The target was the DNA polymerase beta domain protein region of a protein from Desulfurobacteriaceae, and the binder was a nanobody.

Target sequence: MKGADVVRLLREKKDYLRREFGVKELLLFGSFARGDEGEESDVDLVVEFFPEYETFRNYMALKGYLEELLGRPLDLLVKGGIKRHFLTEIEKEALNV

Starting nanobody: DVQLVESGGGLVQPGGSLRLSCAASESISSILVMAWYRQGPGEQRELVAVIHSDGGPLYADSVKGRFTISRDNAKNMVYLLMSNLRPEDTAVYYCNRSTGAPWGQGTQVTVSS

Structure prediction before any mutation:
Amino acid sequence: MKGADVVRLLREKKDYLRREFGVKELLLFGSFARGDEGEESDVDLVVEFFPEYETFRNYMALKGYLEELLGRPLDLLVKGGIKRHFLTEIEKEALNV
Amino acid sequence: DVQLVESGGGLVQPGGSLRLSCAASESISSILVMAWYRQGPGEQRELVAVIHSDGGPLYADSVKGRFTISRDNAKNMVYLLMSNLRPEDTAVYYCNRSTGAPWGQGTQVTVSS
């Protein structure tokens, strides 16, 4: 699975993610965004939820859904939980989905 | 793969405190999300807290305000400070990265009623 495949799958589900999980923004970063992923690479995502959806239960549900959709382990970061400097670095390479 | 060894569990009275430690065999500074899980008697393993590499934590409602997750990347350690412990917190506690496996042996926490 390549980064373009990840982006395509996530974009196909964009309306569902917004409706069911309150996903306002979803960014792909890391090896899949850079195009240097290996066979064992985790998928790295940053999510921004609408405020009423930023809950632990919803985070867990989204993580489980996306891991199932992508068939790979997922590092899922919540935008509000990331220090500004780290988010700036992520945004330099991130792909908006 | 990173090897993770949990410690710090024990028998404690309700209202007591424990600090769990998780020692990693390799640097954790590149691991984006670390977590603590627990598995009570006859229960499925559940996530109780996560911490981002350069960010704040998220907590399950059942432990929010009582547990504090932290990480020390320089020492390759993850901690769970548990306070105001209750009998329902009785479980084997596991440290892991958020992507799962492999699991360590865990550390038993028993809160006697």

The site spanned strands bearing target D44 and L74 to V78, helical residues including F56, Y59 and F86, and loop residues including D42 and K83. Numbering ran sequentially along each chain, with no antibody scheme; residues not marked as the target's belong to the binder.

Nothing was measured: all structures and binding effects were computational predictions. Each round modified the incumbent, the best design so far, beginning with a nanobody that could not be placed confidently on the target.

## Round 1

G56Q and L58F in CDR2 accompanied T99W in CDR3; none of the original residues had reliable contacts. Predicted affinity following these enlargements turned out lower. The variant also lacked a dependable pose, leaving the loss unexplained.

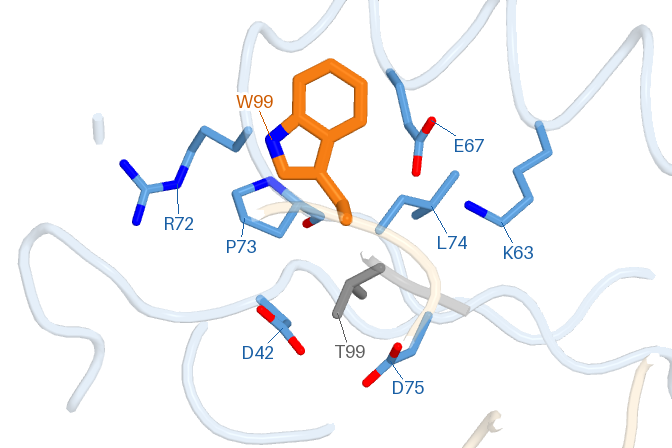
T99W is shown with target D42, K63 and D75, with the old side chain gray, the new one orange and target residues blue. The close-ups each come from a single predicted structure, whose polar contacts are dashed; the text counts only contacts that most of the models share.

## Round 2

L32F in CDR1 joined D54N, G56P and L58I in CDR2, again at positions without known partners. Against the incumbent, the variant lost on predicted affinity. Its placement remained uncertain, so no structural cause could be assigned.

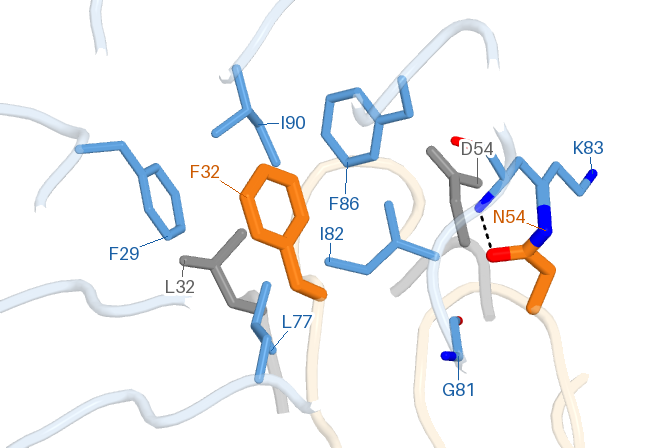
L32F and D54N are shown with target F29, L77, K83 and F86.

## Round 3

D54N removed a charge and G55S added a small polar side chain in the still unplaced CDR2. The models marked this as probably a worse binder. No trustworthy pose emerged, and the starting design remained the incumbent.

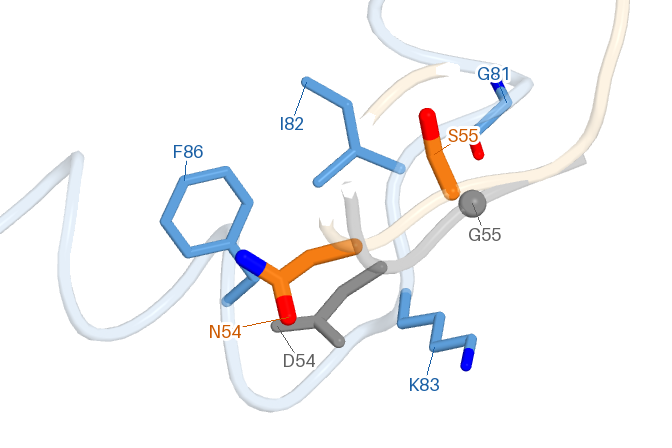
D54N and G55S are shown with target G81, I82, K83 and F86.

## Round 4

V33I, H52Q and S98N changed a residue in each CDR, none with established contacts. Together they likely made a tighter binder, by prediction, and all were kept.

A credible pose appeared. I33 lay against target D75, L76 and L77, and N98 against target K63. Q52 rested on target L77 and hydrogen-bonded to the backbone of target V78 and G81. Greater nonpolar reach and a flexible amide plausibly suited this strand, although no replacement could be credited individually.

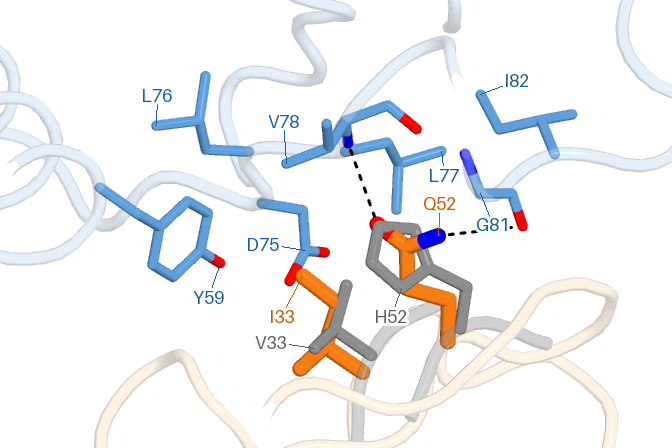
H52Q and V33I are shown with target D75, L76, L77, V78 and G81.

## Round 5

D54L, Y59F and R97S each removed a polar group. D54 had contacted target K83 and F86, hydrogen-bonding to target H85 and, backbone to backbone, to target K83. Y59 had grazed target F56, and R97 had formed a salt bridge with target D42.

The variant's predicted affinity sank far below the incumbent's, and the pose became unreliable. Losing the charge pair may have contributed, as may leucine's bulk at position 54.

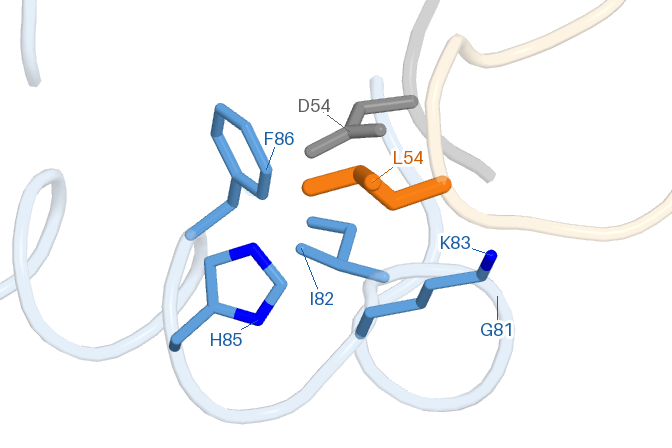
D54L is shown with target K83, H85 and F86.

## Round 6

G100R put a long cation in CDR3 where glycine had made no lasting contact. Predicted affinity turned out essentially unchanged, and the incumbent stayed.

R100 found no steady partner, while R97 lost its salt bridge and T99 its hydrogen bond and packing, all with target D42. Added charge alone apparently offered no net benefit.

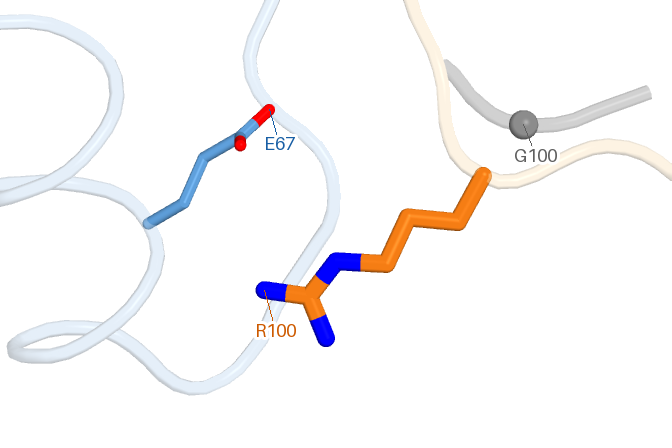
G100R is shown with target E67.

## Round 7

S53I replaced a CDR2 serine that only brushed target F86. Against the incumbent, the variant won on predicted affinity by a large margin and succeeded it.

I53 packed against target F86, probably burying aromatic surface that serine was too small and polar to cover. Nearby, D54 gained contact with target I82 and exchanged its backbone-to-backbone bond for another hydrogen bond to the target K83 backbone. G56 lost its backbone bond to target G81.

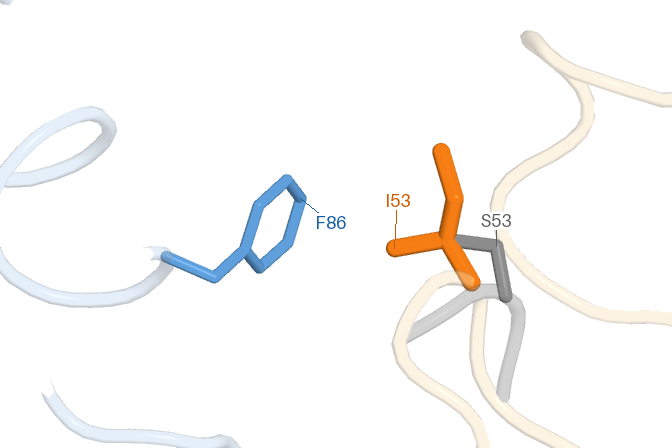
S53I is shown with target F86.

## Round 8

L32Y and L58H exchanged leucines for rings. L32 had lain against target F29, D44 and D75, and L58 against target F56 and Y59. The prediction was a much worse binder, with no dependable pose. Rigid, more polar side chains may have fitted poorly where leucine had met aromatic surfaces.

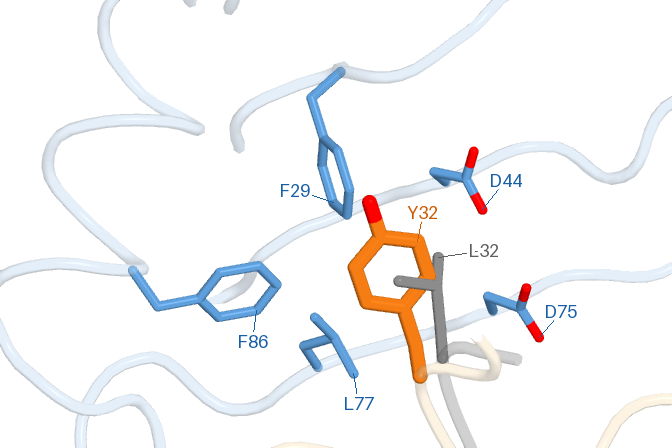
L32Y is shown with target F29, D44 and D75.

## Round 9

G56R and L58I altered a glycine that skimmed target G81 and the leucine resting on target F56 and Y59. The pair was predicted to make a far looser binder, and the model no longer placed it securely. Arginine may have crowded the target backbone, or isoleucine's earlier branching may have spoiled the packing.

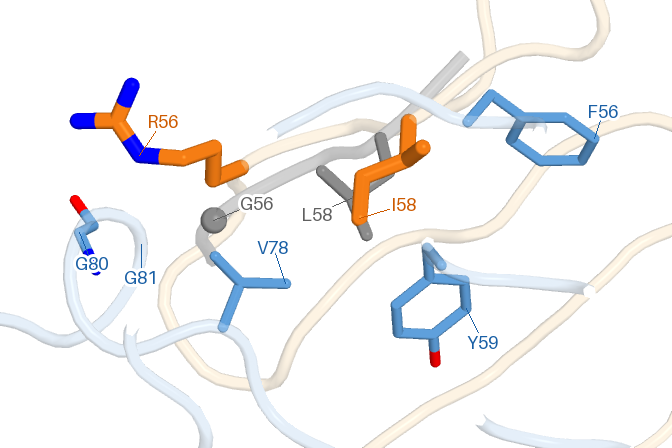
L58I and G56R are shown with target F56, Y59 and G81.

## Round 10

T99G removed a side chain that leaned on target D42, while G100R again replaced the uninvolved glycine. The variant's predicted affinity rose above the incumbent's, and both replacements were retained.

G99 made no steady contact, but R100 formed salt bridges with target D42 and D75, and N98 gained a hydrogen bond to target D75. Since G100R alone had been neutral, glycine probably supplied the room or flexibility for arginine to reach these acids.

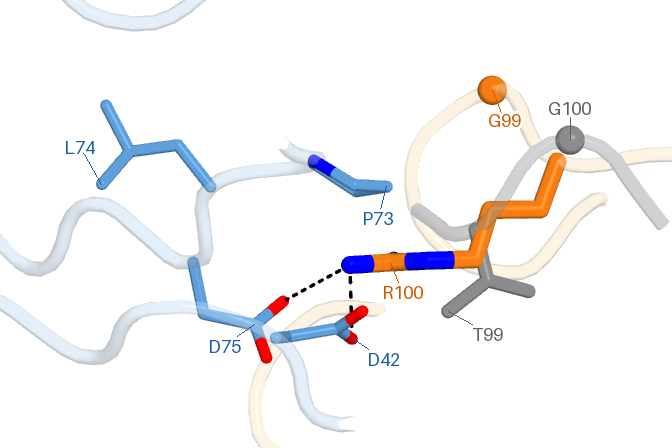
T99G and G100R are shown with target D42 and D75, the old binder overlaid on the new pose.

## Round 11

L32H replaced the CDR1 leucine touching target F29, D44, D75 and L77. Predicted affinity following this replacement turned out lower.

H32 hydrogen-bonded to target D44 and D75 and preserved the other contacts except that with target L77. The new bonds perhaps failed to repay the cost of stripping water from polar groups and giving up leucine's nonpolar fit.

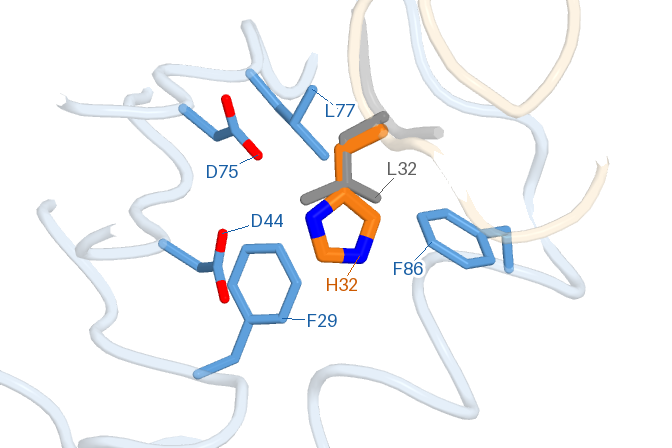
L32H is shown with target F29, D44, D75 and L77.

## Round 12

D54N came with L58T. D54 had touched target I82 and K83 and bonded to the latter's backbone; L58 had rested on target Y59. Against the incumbent, the variant lost heavily on predicted affinity, and its pose was uncertain. Short, polar threonine probably covered the aromatic ring poorly, though asparagine's share was not separated.

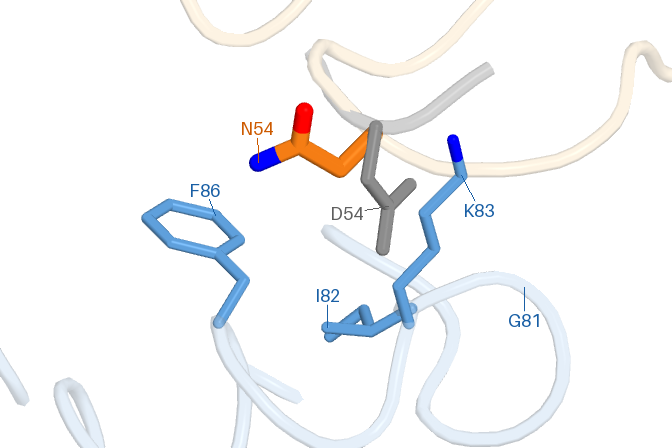
D54N is shown with target I82, K83 and F86.

## Round 13

D54A, on its own, trimmed the aspartate beside target I82 and K83. The models rated it a probably neutral change, and it was not adopted.

A54 contacted target K83 and F86 and bonded backbone to backbone with target K83, while G56 regained its backbone bond to target G81. The carboxylate seemed dispensable when main-chain pairing could compensate.

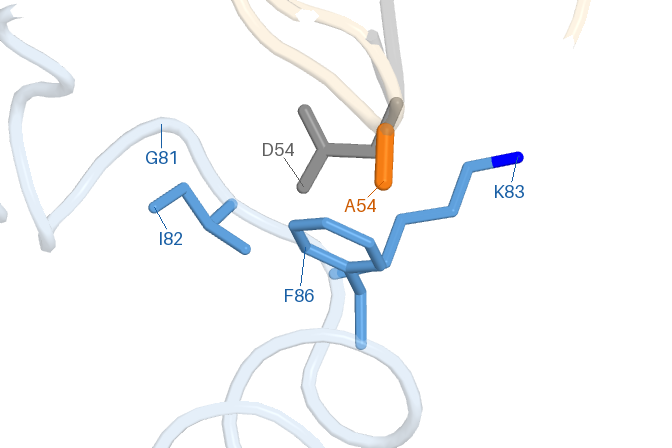
D54A is shown with target G81, I82, K83 and F86.

## Round 14

D54A, at that same contact, returned with S29A and I31V, at CDR1 positions lacking stable partners. The predicted binder was neither tighter nor looser, so the incumbent stood. A54 again met target F86, and both backbone bonds reappeared. A29 and V31 remained unengaged, which probably explained their lack of apparent effect.

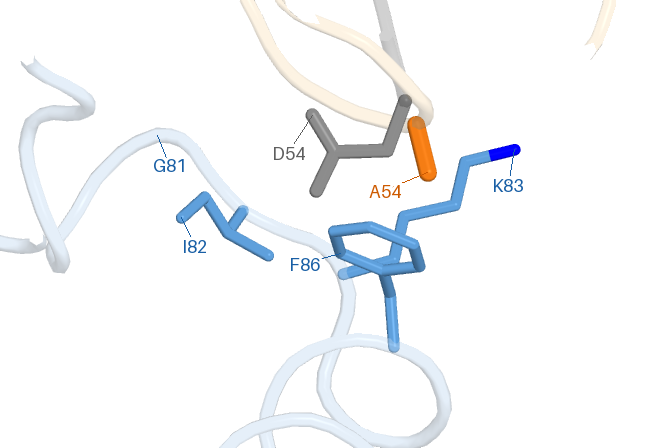
D54A is shown with target K83 and F86.

## Round 15

Q52R replaced the glutamine that lay on target L77 and bonded to the target V78 backbone. The variant's predicted affinity fell far below the incumbent's, and no reliable pose remained. A longer, charged side chain probably could not reproduce glutamine's fit against the strand.

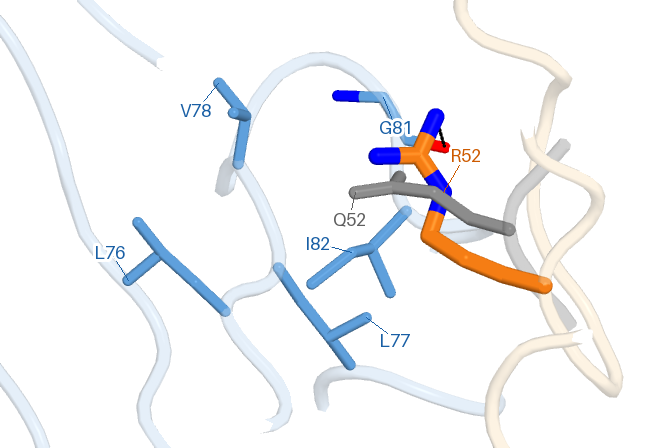
Q52R is shown with target L77, V78 and G81.

## Round 16

S30G and P57A changed residues with no persistent contacts, while N98S shortened the asparagine bonded to target D75 and the target L74 backbone. Predicted affinity turned out about the same, and none was kept. S98 instead made a backbone hydrogen bond to target K63, suggesting that this position had alternative polar partners.

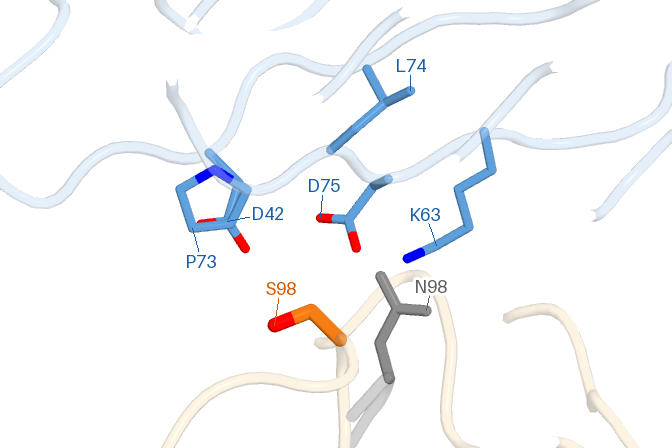
N98S is shown with target K63, L74 and D75.

## Round 17

S30G, D54A, P57A and A101P were combined. Of the old residues, only D54 had steadily touched the target, at I82 and K83. Against the incumbent, the variant won on predicted affinity, and all four replacements were carried forward.

A54 met target F86, and A54 and G56 paired with the backbone of target K83 and G81, respectively. G30, A57 and P101 made no stable contacts. D54A had produced the same bonds without a gain, so contacts did not explain the improvement. Proline may have stiffened CDR3, but it was never tested alone.

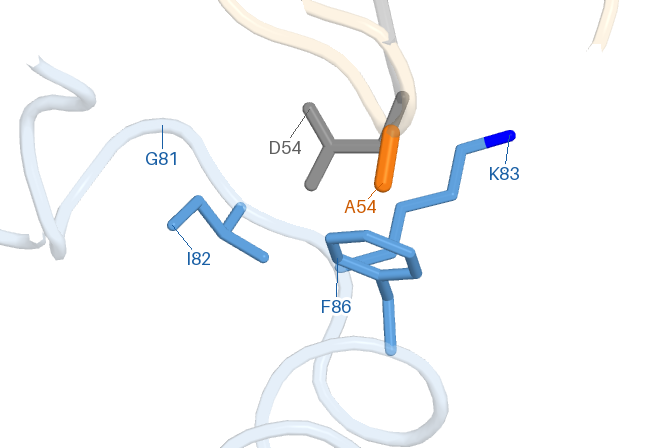
D54A is shown with target G81, K83 and F86.

## Round 18

I33V shortened the side chain covering target D75, L76 and L77. It came with G55S, where glycine had grazed target G81 and I82, and Y59Q, where tyrosine had grazed target F56. The prediction was a much worse binder.

V33 only brushed the strand and target Y59, while S55 and Q59 made glancing contacts. A54 gained packing on target K83 but lost its backbone bond there and its contact with target F86. Loosening at both the strand and CDR2 probably contributed.

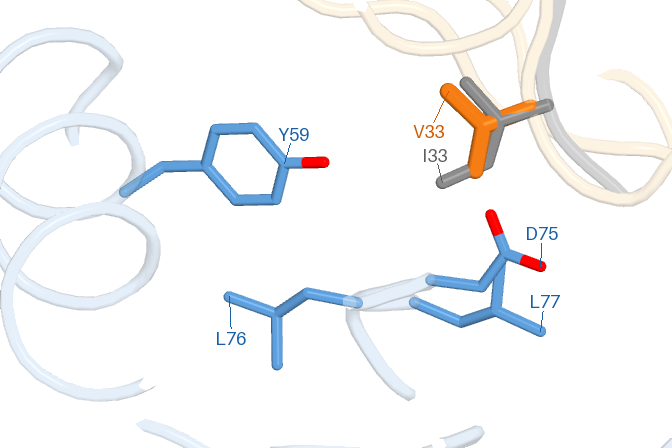
I33V is shown with target Y59, D75, L76 and L77.

## Round 19

Q52Y replaced the glutamine engaging target L77 and V78, and L58E the leucine on target F56 and Y59. The pair was predicted to make a far looser binder, with no credible placement. Tyrosine may have been too bulky beside the strand, and glutamate's charge was probably ill suited to aromatic neighbors.

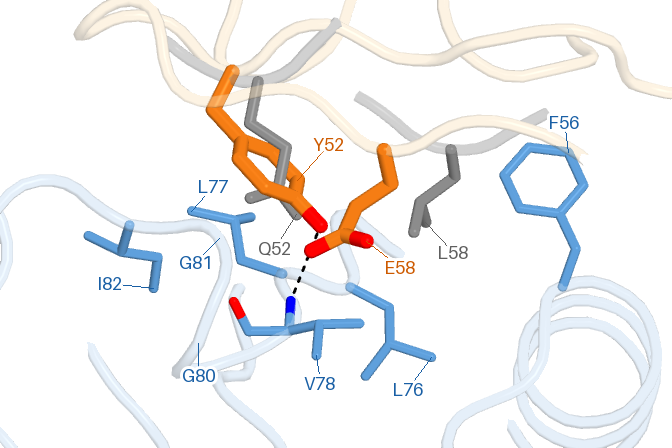
Q52Y and L58E are shown with target F56, L77 and V78.

## The resulting design

The best design came from round 17. It had a confidently modelled interface and was predicted to bind far better than the start, carrying S30G, V33I, H52Q, S53I, D54A, P57A, S98N, T99G, G100R and A101P.

Final nanobody: DVQLVESGGGLVQPGGSLRLSCAASESISGILIMAWYRQGPGEQRELVAVIQIAGGALYADSVKGRFTISRDNAKNMVYLLMSNLRPEDTAVYYCNRNGRPPWGQGTQVTVSS

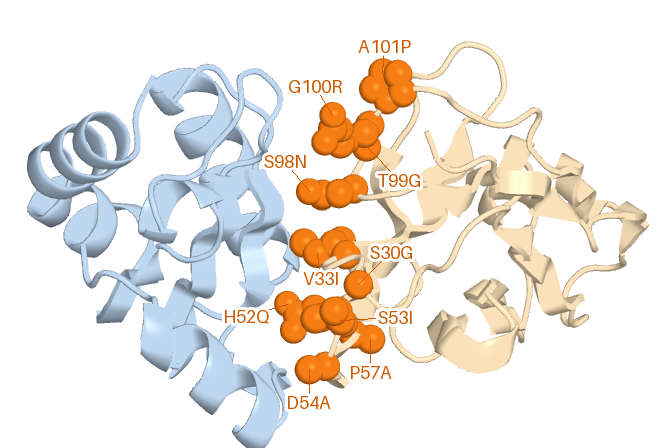
The whole complex is shown with the target pale blue, the binder pale orange and side chains differing from the start as orange spheres.

## What the target wanted

The predictions favored aliphatic side chains on the target's aromatic and strand surfaces: I53 on target F86, the clearest single gain, I33 along target D75 to L77, L32 beside target F29, and L58 on target F56 and Y59. Framework L47 and A60 also covered target F56, though neither was varied.

Among polar contacts, they favored glutamine at 52 for the target V78 backbone, small A54 and G56 for main-chain pairing, and arginine at 100, preceded by glycine, for target D42. N98 bonded to target L74 and D75, although serine appeared tolerable.

They disfavored histidine at 32, despite its added hydrogen bonds, and arginine at 52. Larger rings at 32, bulk at 52, 54 or 56, and every replacement tried at 58 also accompanied predicted losses, but only in combinations, which made them less certain warnings.